Designing a nanobody against a bacterial 2-hydroxychromene-2-carboxylate isomerase

A lysine on one helix of bacterial 2-hydroxychromene-2-carboxylate isomerase stood at the centre of the site studied here, with arginines, acidic residues and a nonpolar patch nearby. All structures were generated by a model, and the effects on binding were predicted by scoring them rather than measured.

Target sequence: MAGTIELYFDVVSPYSYFACTQIEALAERAGGTVDWRPFLLGGVMKATGNQPPAMLPARGRYLGKDLQRWAKRYGVPFGMPSSFPARTITAQRMLVAAREQDPASVPGLALAFFRAHWGEDRPVDDPATLNAIADEAGHDGAALLEAAGTDPIKQKLRALTDEAVERGAFGAPTMYVGDEMFFGNDRLDFVEEALRAR

Starting nanobody: QVQLQESGGGLVQAGGSLRLSCAKSGRDSGIYAMGWFRQAPGKEREFVAAITVSGKIANYADSVKGRFTILRDKGMNTAYLQMNSLEPEDTAVYYCAAETDEDSLTPKFEFWGQGTQVTVSS

Predicted structure:
Amino acid sequence: MAGTIELYFDVVSPYSYFACTQIEALAERAGGTVDWRPFLLGGVMKATGNQPPAMLPARGRYLGKDLQRWAKRYGVPFGMPSSFPARTITAQRMLVAAREQDPASVPGLALAFFRAHWGEDRPVDDPATLNAIADEAGHDGAALLEAAGTDPIKQKLRALTDEAVERGAFGAPTMYVGDEMFFGNDRLDFVEEALRAR
Amino acid sequence: QVQLQESGGGLVQAGGSLRLSCAKSGRDSGIYAMGWFRQAPGKEREFVAAITVSGKIANYADSVKGRFTILRDKGMNTAYLQMNSLEPEDTAVYYCAAETDEDSLTPKFEFWGQGTQVTVSS
């Protein structure tokens, strides 16, 4: 009945952060829902041969300004972290573990990891820090971290990443409404239009 | 601890086919992808193909696309490179490689085999 946005995201992606801060409100006003699908941007980039824009100096300088513009427009806290790119595989595995337990809990946990990384410069590659962030967000951080280390959770994150690549993803965030693919937070207006058309 | 052993190299006539195998051994739960590289005399080593351990995602260099197929043996820790329509320019030492860093935004192949010679005669 209601349309669904399938949202592929990685905490390492600042444009995923921006999209994730907007997507639930967007879906609600368009009469739909969001299926939050953690994946690994590293796997996507390697599978498609894309190079992160920050590795190209001119693109890196432009991205810095572009990110500040989006942060101001959305009114969200943002600064370049002390360590970039962050290693987010453990955070993403914790998000998969949360998704397996209760998909409705994923937006809150994901935004907590995004805000910690992009808004507060907390080290999201550190398991103790991830545990603390999850606890602050109302989860059992120790249990999620333990689950993140298990083979079933590792395999599920790989499966989500492979799925996105097979569907044509080449970066993050990647969003689907039905078979229509949208890339980037700057396409959210089109995502909303597609959702309303369902 | 990961050890890679290539096999299946040899001499083949142009237009022919050859299948390379790469067996992975040693204790390892972290392999993300296996791949093939090649090095012709006097040239730098170049990427040929890679496949994720799930077997679902495969990438190819443009020079081999459509002629080479990378495969993996489900559950056996072996990757294969099926090489069809071979040309003299495919003559090289072929190396198997493995990548463990799933989270890296760029490919990082950390483990390498000793190489196997493929020679394509005209």

Numbering runs sequentially along each chain and follows no antibody scheme. The binder's CDR3 wrapped around the target's central lysine, Lys46, while CDR2 lay against the target's Ala47 and its Asp162–Glu166 helical segment. Each trial was built on and compared with the best design so far, called the reference, which was initially the starting nanobody.

Trial 1. The binder received Val53→Ala in CDR2 and Pro107→Leu in CDR3. Val53 had grazed the target's Arg158, and Pro107 had rested on its Lys46. The pair underperformed in silico and was dropped. No reliable binding pose emerged, and the effects of the two changes could not be separated.

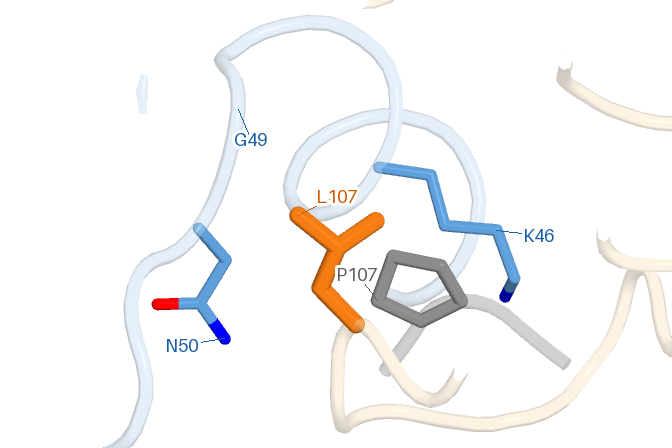
Pro107→Leu beside target Lys46, Gly49 and Asn50, with the old side chain gray, the new one orange and target residues blue, as in all close-ups. Throughout, dashed lines are the polar contacts of just the one model drawn; the text follows the consensus of the predictions, so the two can differ.

Trial 2. Ile31→Asp put a negative charge at a CDR1 position that had no persistent contact with the target. The modelled interface deteriorated, and the reference stood. The variant could not be placed with confidence, and the contacts offered no explanation.

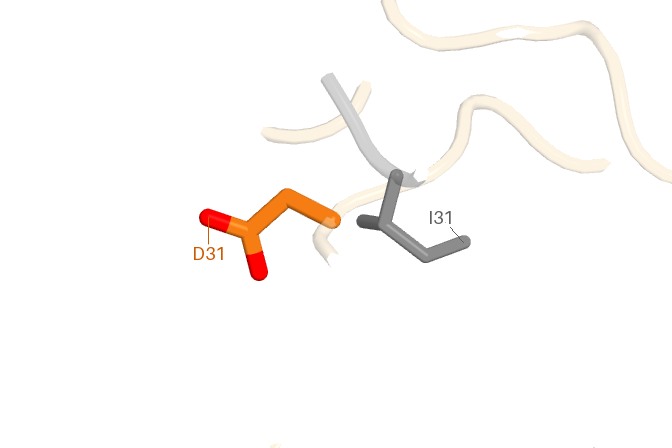
Ile31→Asp, with no target residue near enough to be drawn.

Trial 3. Tyr32→Gln replaced a CDR1 ring that lightly touched the target's Gly43 and Lys46. This variant underperformed in silico and was discarded. Its pose was uncertain; possibly the ring had supported the neighbouring loops in a way that a flexible amide could not.

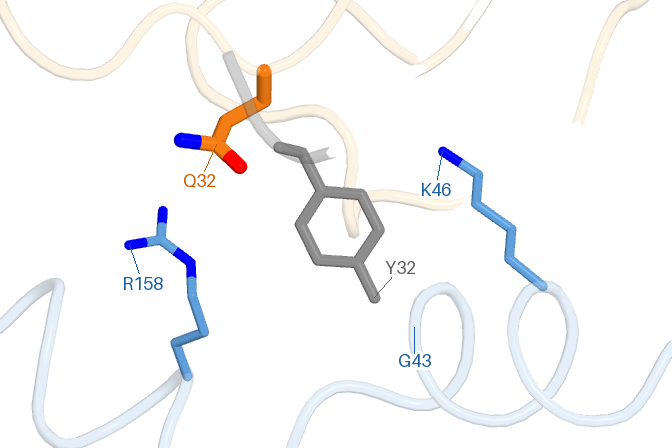
Tyr32→Gln with target Gly43, Lys46 and Arg158.

Trial 4. Ile31→Tyr was combined with Ser104→Asp. Ile31 had no lasting partner, whereas Ser104 in CDR3 shared a backbone hydrogen bond with the target's Lys46. The modelled interface deteriorated, so neither change was kept. No dependable pose was found. A further carboxylate may have been unwelcome in an already acidic loop, although the tyrosine could equally have been responsible.

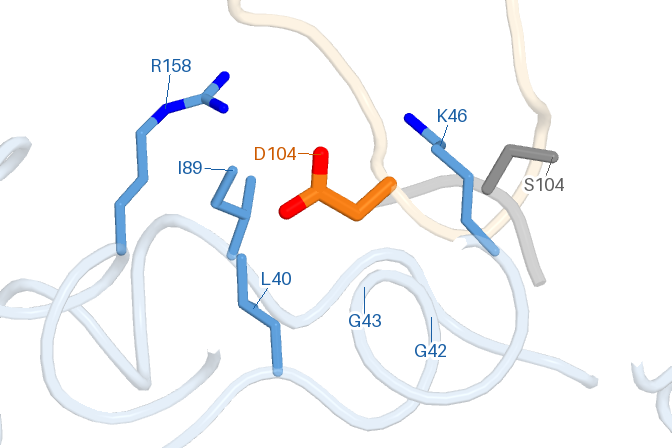
Ser104→Asp amid target Leu40, Gly42, Gly43, Lys46, Ile89 and Arg158.

Trial 5. Glu102→Ile altered a well-connected CDR3 residue. The glutamate had formed salt bridges with the target's Arg93 and Arg158, lain against Leu40, Ile89 and Arg158, and shared a backbone hydrogen bond with Lys46. In silico, the variant underperformed the reference and was set aside. It had no convincing pose, probably because a hydrocarbon side chain left the arginines without a countercharge.

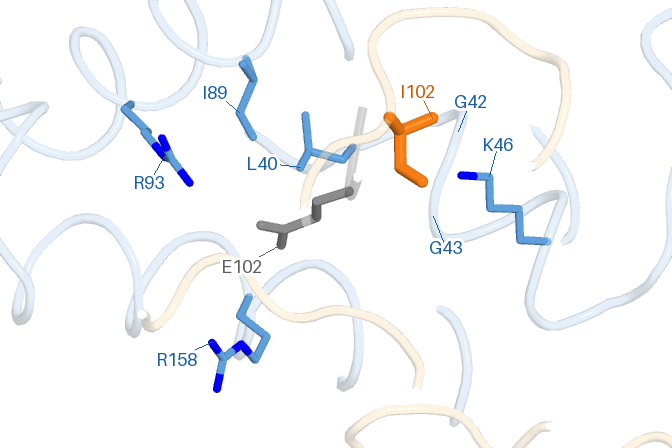
Glu102→Ile among target Leu40, Gly42, Gly43, Lys46, Ile89, Arg93 and Arg158.

Trial 6. Leu105→Val shortened the CDR3 side chain that sat on the target's Leu41, Pro52 and Pro85. The modelled interface deteriorated, and leucine stayed. The model settled on no clear pose. Valine, which branches close to the backbone, may have lacked the reach for this nonpolar patch.

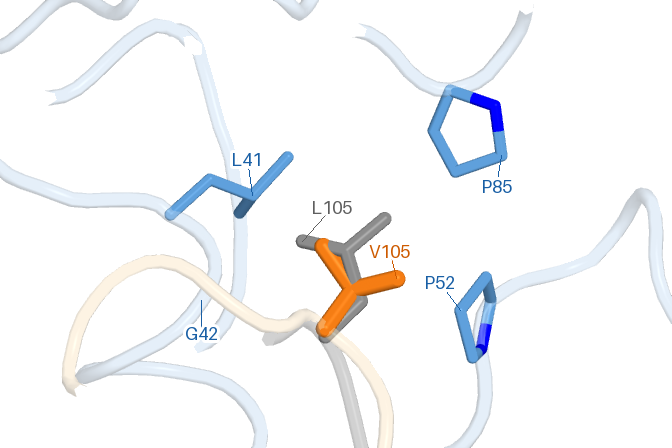
Leu105→Val facing target Leu41, Gly42, Pro52 and Pro85.

Trial 7. Ile31→Trp introduced a large ring where isoleucine had made no regular contact. The design underperformed in silico and was not carried forward. With no trustworthy pose, the cause remained unclear.

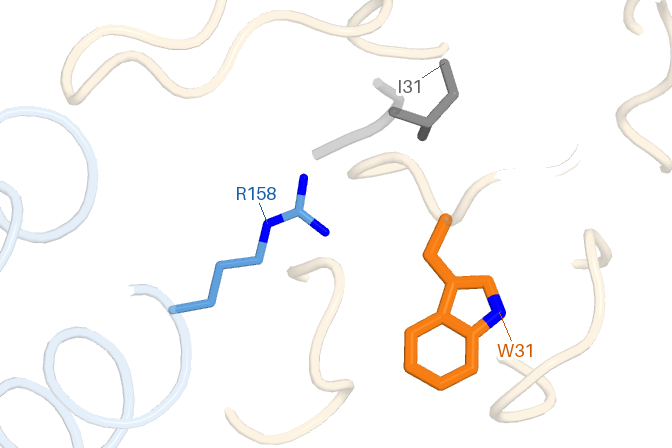
Ile31→Trp, overlaid on the reference structure, near target Arg158.

Trial 8. Glu102→Gln kept the shape of the residue that bridged the target's Arg93 and Arg158 but removed its charge. The modelled interface deteriorated, and glutamate was retained. The pose was again unresolved. Since both a nonpolar and a polar neutral replacement had fared poorly, the charge itself appeared to matter.

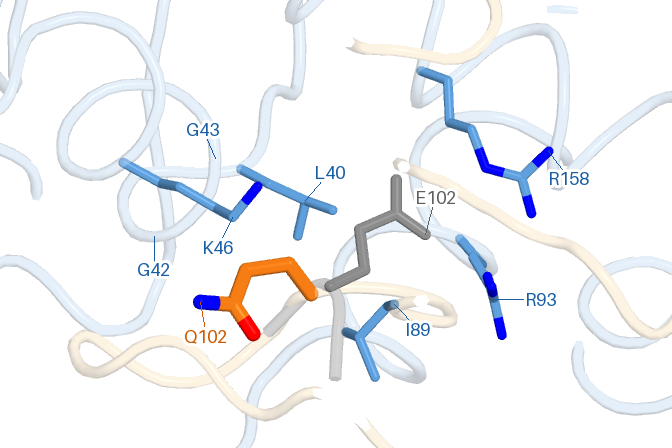
Glu102→Gln among target Leu40, Gly42, Gly43, Lys46, Ile89, Arg93 and Arg158.

Trial 9. Ile57→Arg changed a CDR2 residue that lay across the target's Ala47, Asp162, Val165 and Glu166. The variant performed about as well as the reference in silico and did not replace it. Arginine touched only Ala47 and formed no salt bridge with the nearby acids. The binder's Asn59 also lost its hold on Ala47, and its Glu99 no longer packed against Lys46. The contacts did not explain why these losses cost so little.

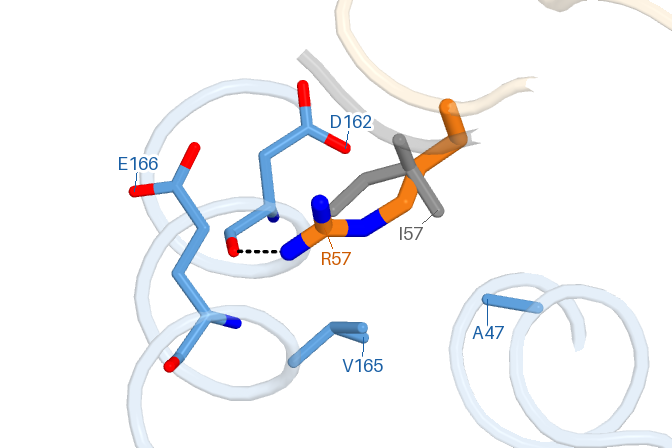
Ile57→Arg opposite target Ala47, Asp162, Val165 and Glu166.

Trial 10. Ile31→Leu was paired with Asp101→Leu. Ile31 had stayed largely clear of the target, while Asp101 in CDR3 had a salt bridge to Arg87 and a backbone hydrogen bond with Lys46. Together the changes underperformed in silico and were abandoned. No credible pose was obtained. Loss of the salt bridge was a plausible cause, but neither change was tested alone.

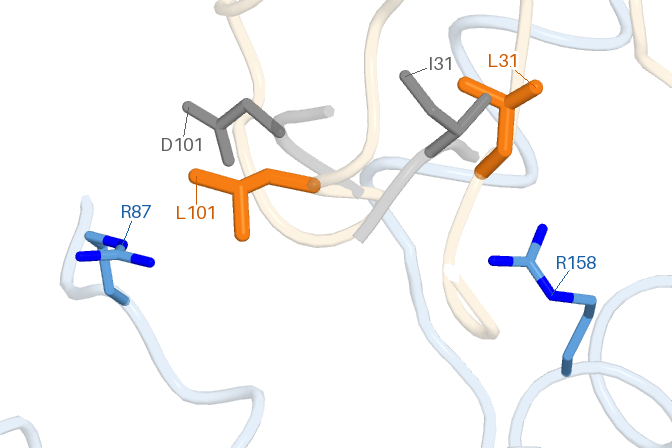
Asp101→Leu and Ile31→Leu with target Arg87 and Arg158.

Trial 11. Tyr32→Phe and Leu105→Phe were made together. Tyr32 had brushed the target's Gly43 and Lys46, and Leu105 had covered Leu41, Pro52 and Pro85. The modelled interface was essentially level with the reference, which remained in place. Phe32 still skimmed Lys46, Phe105 added Val12, Gly42 and Met45 to leucine's contacts, and the binder's Val53 settled against Arg158. These gains may have been offset elsewhere, since the binder's Asn59 left Ala47 and its Glu102 lost the backbone hydrogen bond with Lys46.

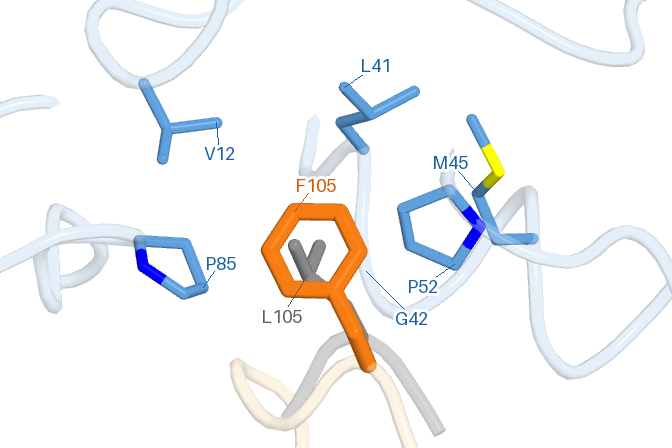
Leu105→Phe with target Val12, Leu41, Gly42, Met45, Pro52 and Pro85.

Trial 12. Ser104→Gly removed the side chain of a residue that shared a backbone hydrogen bond with the target's Lys46. The modelled interface deteriorated, and serine was kept. The binder's placement became uncertain. Glycine can still form backbone bonds, so serine may have helped by holding the loop in shape.

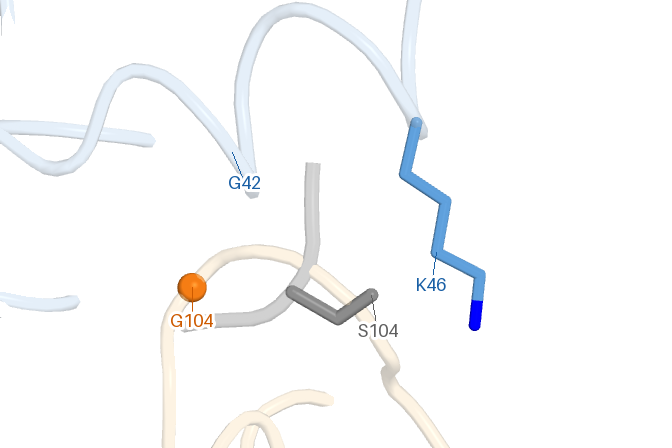
Ser104→Gly next to target Gly42 and Lys46.

Trial 13. Leu105→Met put an unbranched side chain where leucine had met the target's Leu41, Pro52 and Pro85. The variant outperformed the reference in silico and took its place. Methionine kept Leu41 and exchanged the prolines for Val12 and Gly42, while the binder's Asn59 lost its hydrogen bond to the Ala47 backbone. A long, flexible chain probably suited the patch better than short valine, and perhaps fitted more easily than rigid phenylalanine.

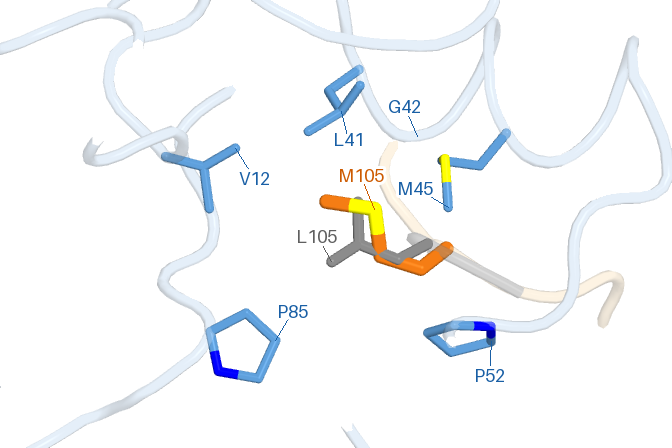
Leu105→Met with target Val12, Leu41, Gly42, Met45, Pro52 and Pro85.

Trial 14. Pro107→Trp, made on the Met105 design, enlarged a residue that lay against the target's Lys46. The modelled interface improved greatly, and this design became the reference. Tryptophan also rested on Lys46, where its broad ring could plausibly cover the lysine's hydrocarbon stem and attract its charge, a combination unavailable to proline or leucine. Elsewhere, the binder's Tyr32 met Arg158, its Ile57 reached Gly43, and its Lys56 formed a salt bridge with Glu166. Lys46 lost its packing with Glu99 and its backbone hydrogen bonds with Glu102 and Ser104, so the gain may have reflected a wider resettling.

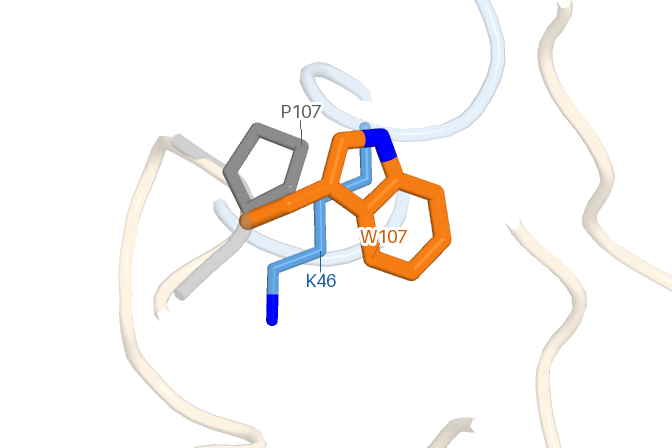
Pro107→Trp beside target Lys46.

Trial 15. Ile31→Asp and Ile57→Phe were added to the design carrying Met105 and Trp107. Ile31 still lacked a stable partner, and Ile57 now touched the target's Gly43, Lys46, Ala47 and Val165. The pair outperformed the reference in silico and was adopted. Asp31 lay against Arg158 and formed a salt bridge with it, while Phe57 spanned Ala47, Asp162, Val165 and Glu166. Among other binder residues, Thr52 met Ala47, Tyr32 left Arg158, and Glu102 and Ser104 regained their backbone hydrogen bonds with Lys46. Charge pairing and broader packing could both have contributed, but neither change could be credited alone, particularly as Asp31 had underperformed in the starting background.

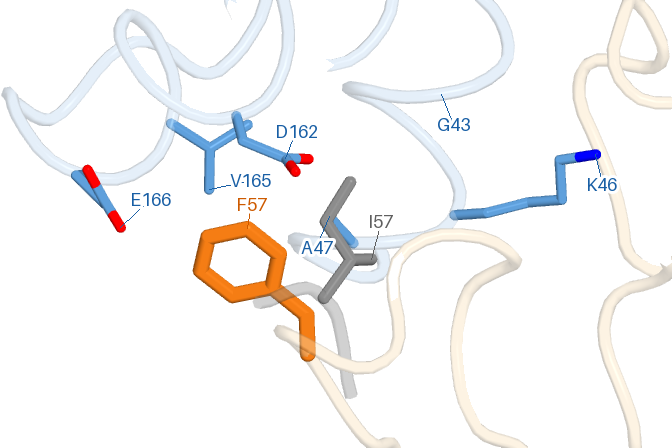
Ile57→Phe with target Gly43, Lys46, Ala47, Asp162, Val165 and Glu166.

The best design overall carried Ile31→Asp, Ile57→Phe, Leu105→Met and Pro107→Trp. It far outperformed the starting nanobody in silico, and its interface was predicted with confidence.

Final nanobody: QVQLQESGGGLVQAGGSLRLSCAKSGRDSGDYAMGWFRQAPGKEREFVAAITVSGKFANYADSVKGRFTILRDKGMNTAYLQMNSLEPEDTAVYYCAAETDEDSMTWKFEFWGQGTQVTVSS

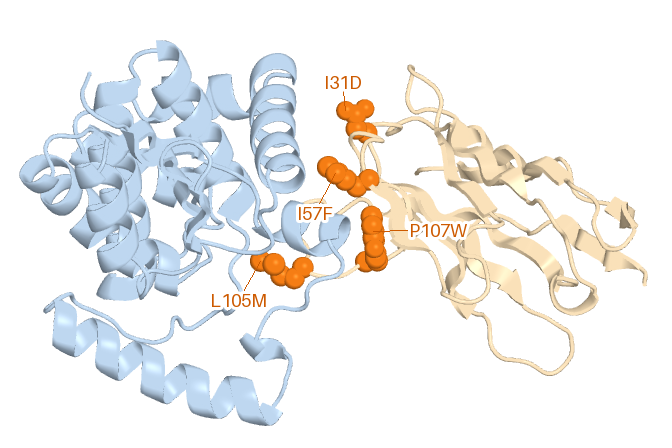
The whole final complex, with the target pale blue, the binder pale orange and the side chains that differ from the start as orange spheres.

For this target, the predictions favored a binder whose CDR3 enclosed Lys46 with tryptophan at 107, a salt bridge from Glu99, and backbone hydrogen bonds involving Asp101, Glu102 and Ser104. They favored acids opposite the target's arginines, most clearly Glu102 against Arg93 and Arg158 and, less certainly, Asp101 against Arg87. The nonpolar patch around the target's Val12, Leu41 and Pro52 was best served by a long, flexible methionine at 105. Phenylalanine at 57, across the target's Ala47 and Val165, and aspartate at 31, facing Arg158, were favored only as a pair in the improved background. The predictions argued against neutralizing Glu102, shortening residue 105, turning Ser104 into glycine, exchanging the ring at 32 for glutamine, or changing Ile31 in an otherwise unimproved binder.